The target was a bacterial acetyltransferase of the GNAT family.

Target sequence: MRQIEIVQAGIESLEMLMEWRMEVLRHVFVLPEDASIEELERANLRYYRQQIPQGGHVACFARVDGETVGCGGVCIYEEMPSPDNPNGRCAYLMNIYCREPYRHQGIGRVIVRWLVGQALDRGIKKIYLETTDSGRSLYKSVGFQEMKDMMHIVY

Starting nanobody, numbered sequentially along the chain: QVQLQESGGGLVQAGGSLRLSCAVSGSFSSIEWMGWYRQAPGKQREFVASIFGGGGTIYRDSVKGRFTISRDNAKNTVYLQMNSLKPEDTAVYYCNALVFLPGGTGTLSDYWGQGTQVTVSS

Co-folded model of the target and the binder:
């Protein structure tokens, strides 16, 4: 049984937030080492500066034995209210990541549970994410299920 | 040093009801998450329902509308009211809790109960 500390990261932690966000982008999206990501870096900096103070993003870090080993985030935004989502609020999980030495030890599940809890505490029940095949069992174990009626435009 | 005790399982006819309980005891400061999983013979353990410290609830689609999870904060006990039971609900039901450890550090640890058998006959 692993003891895991979850620390909410506000704007005071912007430097650390950016460091981890860039790490996730390079590893999860398999970017070439020589790829220029300066535009993405500036865009994420603007996103954090704008969204965190106004409640549009909740971020966290996971720590084990005092070492930061993982991160996660939830984007909070609005859609048009409907009977399926009367308050129109949405939560979209992103940036769920754990460094390789700490994977498969339940840390990702704790991060996800904590973020879902943050969304539910805010009255948000429309909670979703995008995942690869390798992440499905983790998200199913927290209560996520496949969402069938979504479409996108390929460009 | 944290223990979860399930109770309330048993044998019931299809269409019947059972209420499971899970009491949390030991050294912890608060409960972030409590939930129920189930495991039928030869199958993997699957999520059933959960309740978060703030009161929010999540259900597996196949039980939504039939099962209700609730919590008594004074007793540190979670309940699963299972109505309109089907033979497919037959399984060992396990309680799981994610708790904050004492010391005010935001340190979380999760614990499992021993399980309680639910058998639904046709």
């Amino acid at each position: 049984m692993r003891q895991i500390e979850i620390v909410q990261a506000g704007i005071e932690s912007l430097e650390m937030l950016m460091e981890w966000r860039m790490e996730v982008l390079r590893h999860v999206f398999v970017l070439p080492e020589d790829a220029s990501i300066e535009e993405l870096e500036r865009a994420n900096l603007r996103y954090y500066r704008q969204q965190i103070p106004q409640g549009g993003h909740v971020a966290c870090f996971a720590r084990v034995d005092g070492e930061t080993v993982g991160c996660g985030g939830v984007c909070i935004y609005e859609e048009m209210p409907s009977p399926d989502n009367p308050n129109g609020r949405c939560a979209y999980l992103m940036n769920i990541y754990c460094r390789e030495p700490y994977r498969h030890q339940g840390i990702g599940r704790v991060i996800v549970r904590w973020l879902v809890g943050q969304a539910l505490d805010r009255g948000i029940k429309k909670i979703y994410l995008e995942t690869t095949d390798s992440g499905r069992s983790l998200y199913k174990s927290v209560g996520f299920q496949e969402m069938k009626d979504m479409m996108h435009i390929v460009y | 040093q944290v223990q979860l005790q399930e109770s309330g399982g048993g044998l019931v006819q299809a269409g019947g009801s059972l209420r499971l309980s899970c009491a949390v005891s030991g050294s912890f400061s608060s409960i972030e998450w409590m939930g129920w999983y189930r495991q039928a013979p030869g199958k993997q353990r699957e999520f059933v329902a959960s309740i978060f410290g703030g009161g929010g609830t999540i259900y597996r689609d196949s039980v939504k509308g039939r099962f209700t999870i609730s919590r008594d904060n004074a007793k540190n006990t979670v309940y699963l009211q299972m109505n309109s039971l089907k033979p497919e609900d037959t399984a060992v039901y396990y309680c799981n809790a994610l708790v904050f450890l004492p010391g005010g550090t935001g340190t979380l640890s999760d614990y499992w109960g021993q399980g309680t058998q639910v058998t639904v006959s046709s």

All structures and changes in binding reported here were predicted by computation, not measured.

## Variant 1: Leu108Gly

With Leu108Gly, the binder was predicted to bind far less avidly. Leu108, in CDR3, had paired its backbone with target strand residue Ile4 and rested its side chain on target Ile6 and Val110. The variant could not be placed reliably, probably because glycine removed that hydrophobic anchor and loosened the backbone.

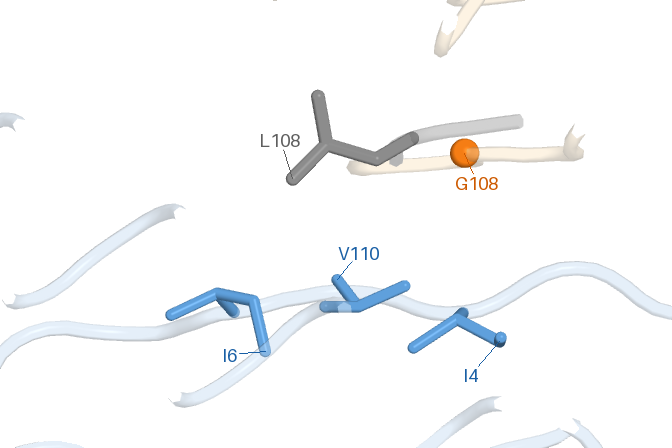
Leu108Gly beside target Ile4, Ile6 and Val110, with the old side chain gray, the new orange and target residues blue. These views use one predicted model apiece and draw its polar contacts as dashes; a bond that most other predictions lack is treated as absent in the text.

## Variant 2: Asn96Trp+Asp110Glu

This variant was modelled as a much weaker binder than the parent sequence. In CDR3, Asn96 had hydrogen-bonded to target Arg113, and Asp110 had formed a salt bridge with target Arg109. No credible complex emerged. Glutamate kept the charge, so the bulky tryptophan was the likelier cause.

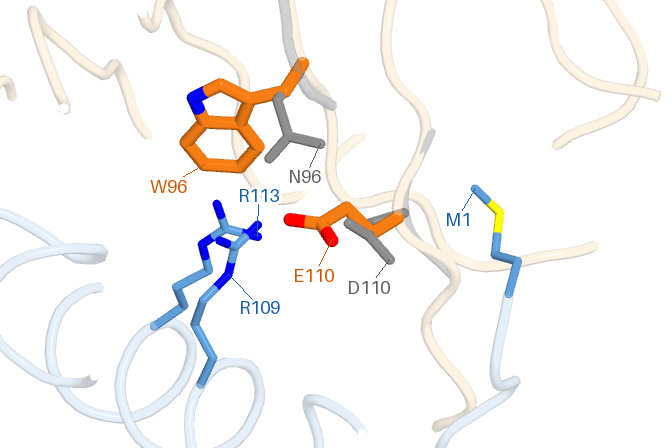
Asn96Trp+Asp110Glu laid onto the parent's pose, near target Met1, Arg109 and Arg113.

## Variant 3: Gly54Tyr+Asp110Gly

Gly54Tyr+Asp110Gly scored far worse in predicted binding. Gly54, in CDR2, had only grazed target Asp121, while Asp110 had supplied the charge opposite target Arg109. The binding mode became uncertain, and either the added ring or the lost salt bridge could have been responsible.

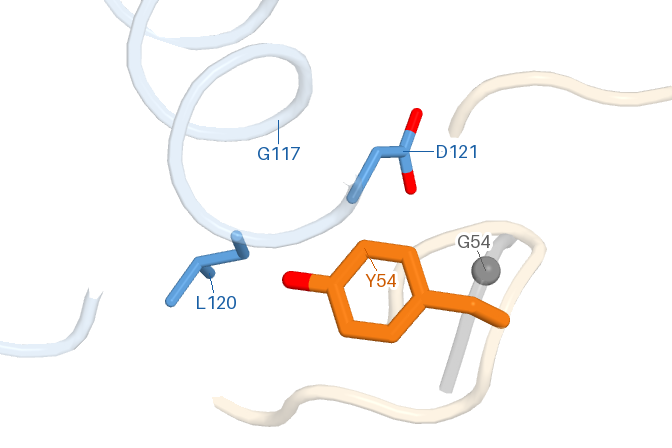
Gly54Tyr near target Gly117, Leu120 and Asp121.

## Variant 4: Ile58Asn

After Ile58Asn, the computed affinity was higher. This CDR2 position traded a hydrophobic contact with target Leu120 for a hydrogen bond to the backbone of target Gly143, suggesting that a small amide suited the neighbouring loop. Target Arg113 also gained a salt bridge with binder Asp110 and lost its hydrogen bond to binder Tyr37. This variant became the parent sequence.

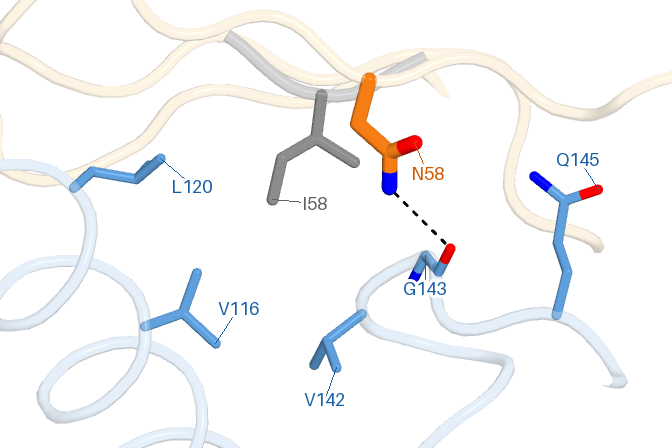
Ile58Asn near target Val116, Leu120, Val142, Gly143 and Gln145.

## Variant 5: Asn58Gln+Leu101Gly

Asn58Gln+Leu101Gly was expected to weaken the complex greatly, and it gave no dependable structure. Glutamine lengthened the amide that had reached target Gly143, and glycine removed the CDR3 side chain lying against target Gln3. Their effects could not be separated.

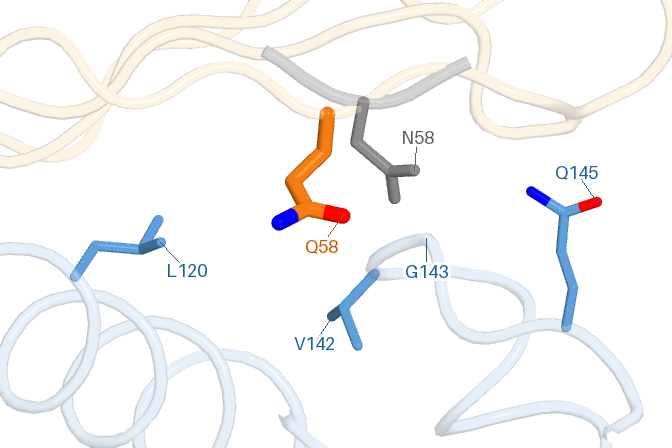
Asn58Gln near target Leu120, Val142, Gly143 and Gln145.

## Variant 6: Trp33Val+Phe52Tyr+Thr107Ile

The prediction was that Trp33Val+Phe52Tyr+Thr107Ile strengthened binding. In CDR1, valine still touched target Arg113, as the much larger tryptophan had. In CDR2, tyrosine kept the ring against target helix residues Val116, Gly117 and Leu120. In CDR3, isoleucine turned a glancing contact into packing against target Gln3 and Glu5. No single change could be credited, and all three entered the parent sequence.

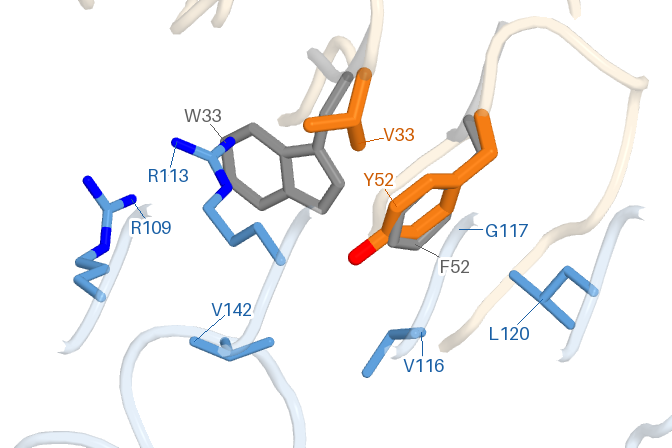
Trp33Val and Phe52Tyr near target Arg109, Arg113, Val116, Gly117 and Leu120.

## Variant 7: Gly56Tyr+Leu98Trp+Ser109Ala

With these three changes, the binder was predicted to hold the target less tightly. Tyr56 gave CDR2 new contacts with target Leu120 and Lys125. In CDR3, Trp98 spread from target Arg113 onto Arg109 and Val110, while Ala109 lost serine's faint contact with target Met1 and Arg2.

Binder Tyr52 gained hydrogen bonds to target Gly117 and Asp121 but left Val116. In the framework, Tyr37 lost a hydrogen bond to target Arg109, and Phe47 left target Val142. The larger rings may have displaced contacts worth more than those they added.

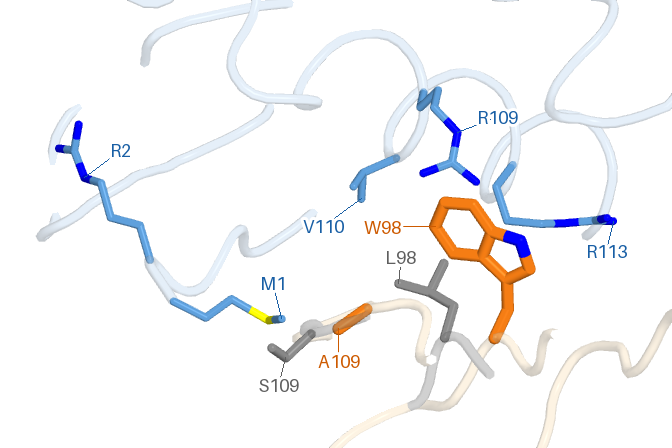
Leu98Trp and Ser109Ala near target Met1, Arg2, Arg109, Val110 and Arg113.

## Variant 8: Val33Thr+Leu108Pro

This variant was computed to bind much more weakly than the parent sequence and had no trustworthy pose. Threonine added polarity where valine had met target Arg113. Proline lacks a backbone NH, so it plausibly disrupted the pairing with target Ile4, besides replacing the leucine on target Ile6 and Val110.

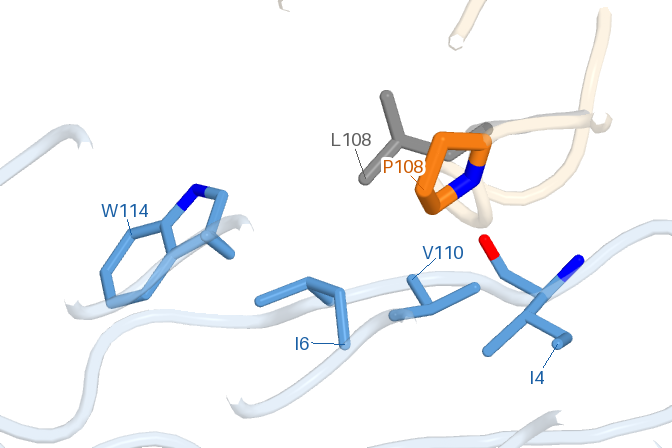
Leu108Pro laid onto the parent's pose, near target Ile4, Ile6, Val110 and Trp114.

## Variant 9: Ile107Val

Ile107Val came out about equivalent in predicted binding. The shorter side chain kept target Glu5 and let go of Gln3, so the latter contact apparently mattered little here. The parent sequence retained isoleucine.

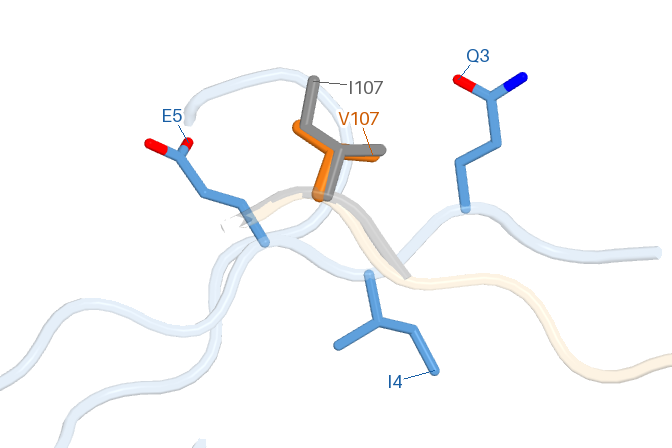
Ile107Val beside target Gln3, Ile4 and Glu5.

## Variant 10: Asp110Trp

After Asp110Trp, the modelled affinity was far lower, with no convincing placement on the target. Aspartate had touched target Met1 and formed salt bridges with Arg109 and Arg113. A large neutral ring could not balance those charges and may also have crowded the site.

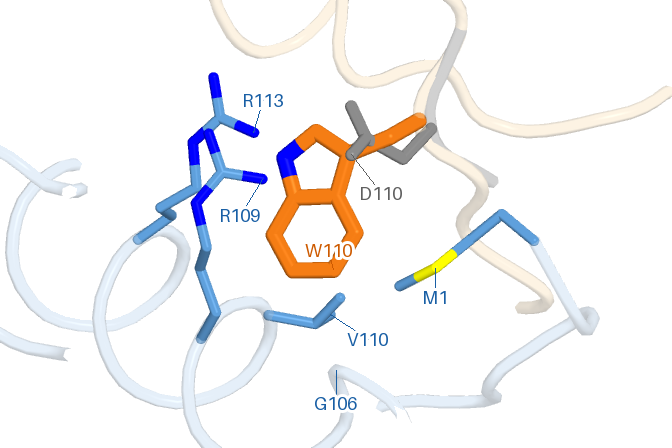
Asp110Trp laid onto the parent's pose, near target Met1, Arg109, Val110 and Arg113.

## Variant 11: Tyr52Ile+Leu98Gln+Leu108Ile

These changes were expected to weaken the complex severely. They removed the ring lying on target Val116, Gly117 and Leu120, put a polar group where leucine had met target Arg113, and reshaped the anchor on target Ile6 and Val110. The resulting model was too uncertain to show which mattered.

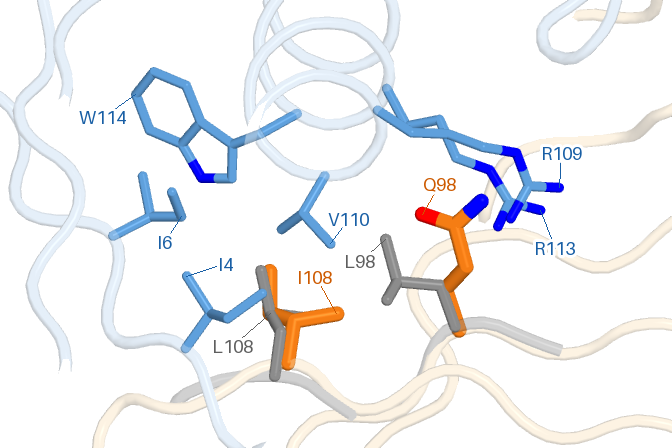
Leu98Gln and Leu108Ile laid onto the parent's pose, near target Ile4, Ile6, Val110 and Arg113.

## Variant 12: Leu98Phe

The calculation indicated that Leu98Phe greatly weakened binding. Phenylalanine kept leucine's contact with target Arg113 and added Val110, so the contacts did not explain the loss. Together with the earlier tryptophan variant, this suggested that aromatic rings fitted poorly here.

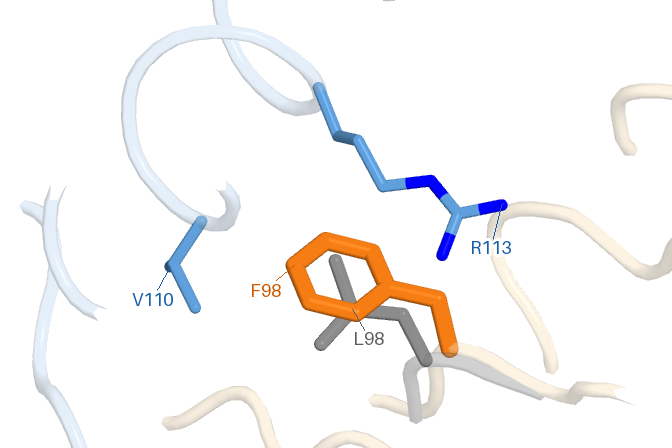
Leu98Phe beside target Val110 and Arg113.

## Variant 13: Tyr52Ile+Gly106Phe

With Tyr52Ile+Gly106Phe, the binder was predicted to bind far less avidly, and its position was unresolved. Isoleucine again replaced the flat ring over target Gly117, while phenylalanine added bulk where CDR3 paired with the backbone of target Ile6. Suspicion fell on the recurring Tyr52Ile, although it was never tested alone.

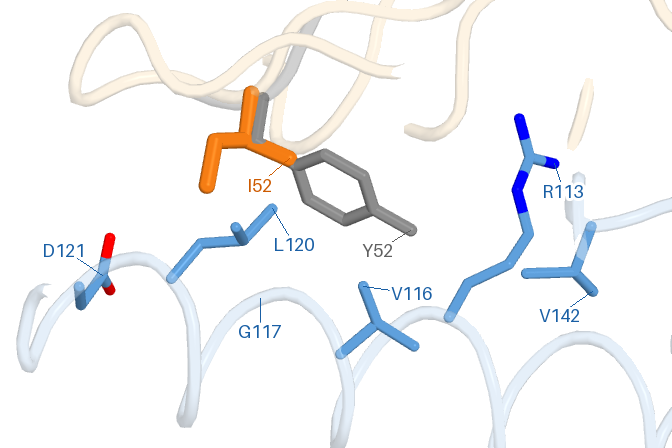
Tyr52Ile laid onto the parent's pose, near target Arg113, Val116, Gly117 and Leu120.

## Variant 14: Gly54Ser+Asp110Glu

This variant was modelled as a stronger binder than the parent sequence and replaced it. Ser54 brushed target Leu120 and Asp121, where glycine had made no lasting contact. Glu110 kept the salt bridges to target Arg109 and Arg113 but left Met1, and binder Asn58 lost its bond to target Gly143.

These contacts did not readily explain the gain. Glutamate was evidently tolerated, however, which pointed further toward Asn96Trp as the problem in variant 2.

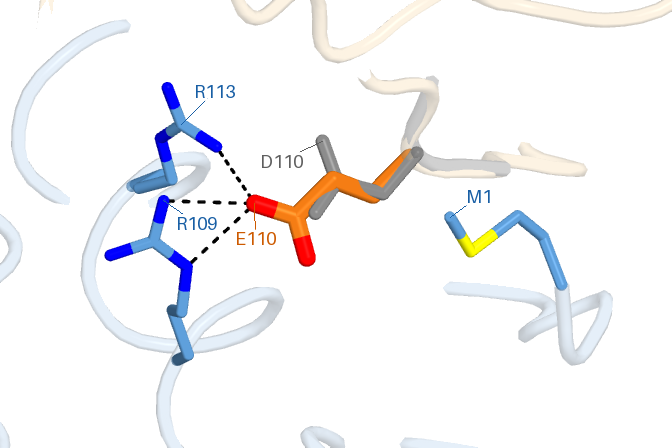
Asp110Glu near target Met1, Arg109 and Arg113.

## Variant 15: Tyr52Asp+Tyr59Thr+Asn96Trp

This combination fared far worse in predicted binding and yielded no reliable complex. Tyr52 had covered target Val116, Gly117 and Leu120 and hydrogen-bonded to the Arg113 backbone, so aspartate brought charge to a largely nonpolar patch. Tyr59, in CDR2, had bonded to target Gln145 through its backbone, which threonine could in principle preserve. Tryptophan again replaced the asparagine serving target Arg113. Positions 52 and 96 seemed the likelier causes.

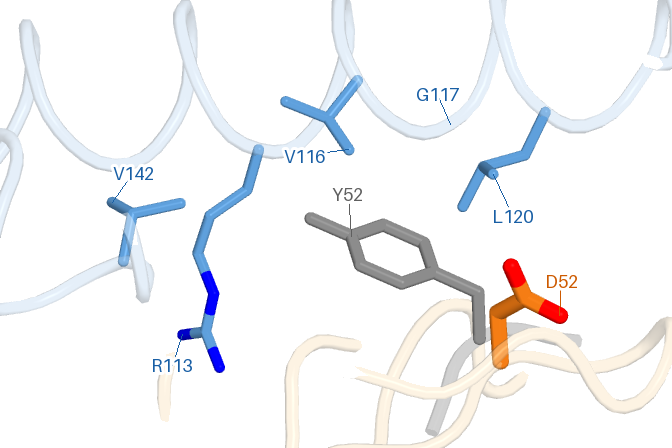
Tyr52Asp laid onto the parent's pose, near target Arg113, Val116, Gly117 and Leu120.

## Variant 16: Asn96Asp+Gly106Ile

After Asn96Asp+Gly106Ile, the computed affinity was about the same. Asp96 replaced a hydrogen bond with salt bridges to target Arg109 and Arg113. Ile106 kept the backbone pairing with target Ile6 and added side-chain packing, showing that glycine was not essential.

Binder Asn58, Phe100 and Thr105 gained contacts with target Gly143, Trp114 and Glu5, respectively, but binder Ile107 left target Glu5 and Leu108 left target Ile6. Gains and losses may have cancelled, and the parent sequence was kept.

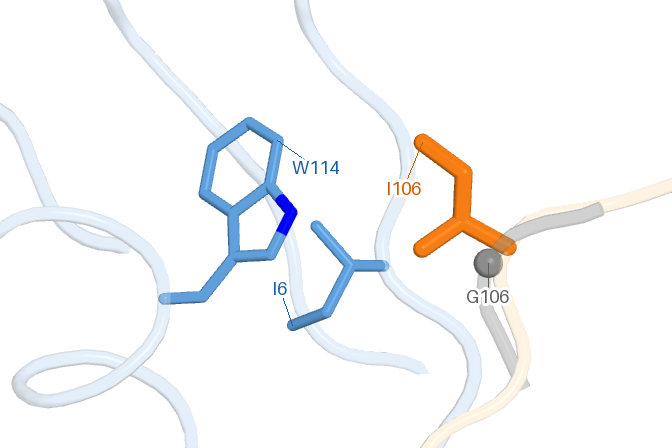
Gly106Ile beside target Ile6 and Trp114.

## What the predictions favored

The best design was variant 14, carrying Trp33Val+Phe52Tyr+Gly54Ser+Ile58Asn+Thr107Ile+Asp110Glu. Its interface was modelled with confidence, and its predicted binding was far better than that of the starting nanobody.

Final sequence: QVQLQESGGGLVQAGGSLRLSCAVSGSFSSIEVMGWYRQAPGKQREFVASIYGSGGTNYRDSVKGRFTISRDNAKNTVYLQMNSLKPEDTAVYYCNALVFLPGGTGILSEYWGQGTQVTVSS

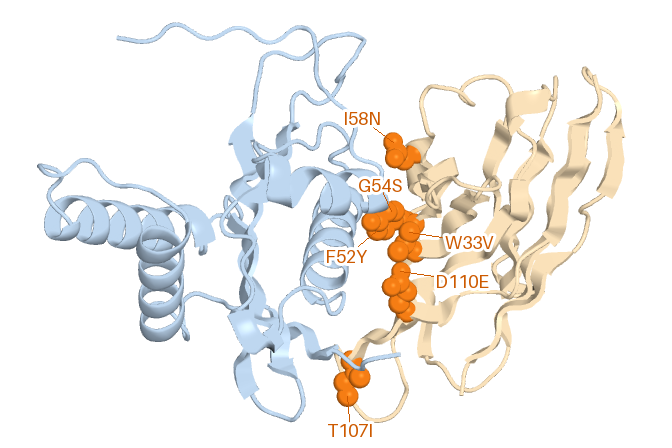
The final complex, with the target pale blue, the binder pale orange and side chains differing from the start as orange spheres.

Around target Arg109 and Arg113, the predictions favored an acid at binder position 110, a small polar or acidic residue at 96, and leucine at 98, with valine sufficient at 33. Along the target strand from Ile4 to Ile6, they favored backbone pairing through binder positions 106 and 108, leucine at 108, and isoleucine or valine at 107.

The target helix face of Val116, Gly117 and Leu120 appeared to want an aromatic ring at binder position 52, and asparagine was preferred to isoleucine at nearby 58. Binder Tyr37, Phe47, Tyr59 and Asp61 held the target stretch from Ser141 to Gln145, though none was varied alone.

The clearest things to avoid were glycine at binder position 108, tryptophan at 110 and phenylalanine at 98. Tryptophan at 96, proline at 108 and loss of the ring at 52 were also suspect, but appeared only alongside other changes. Extra contacts alone did not ensure better predicted binding.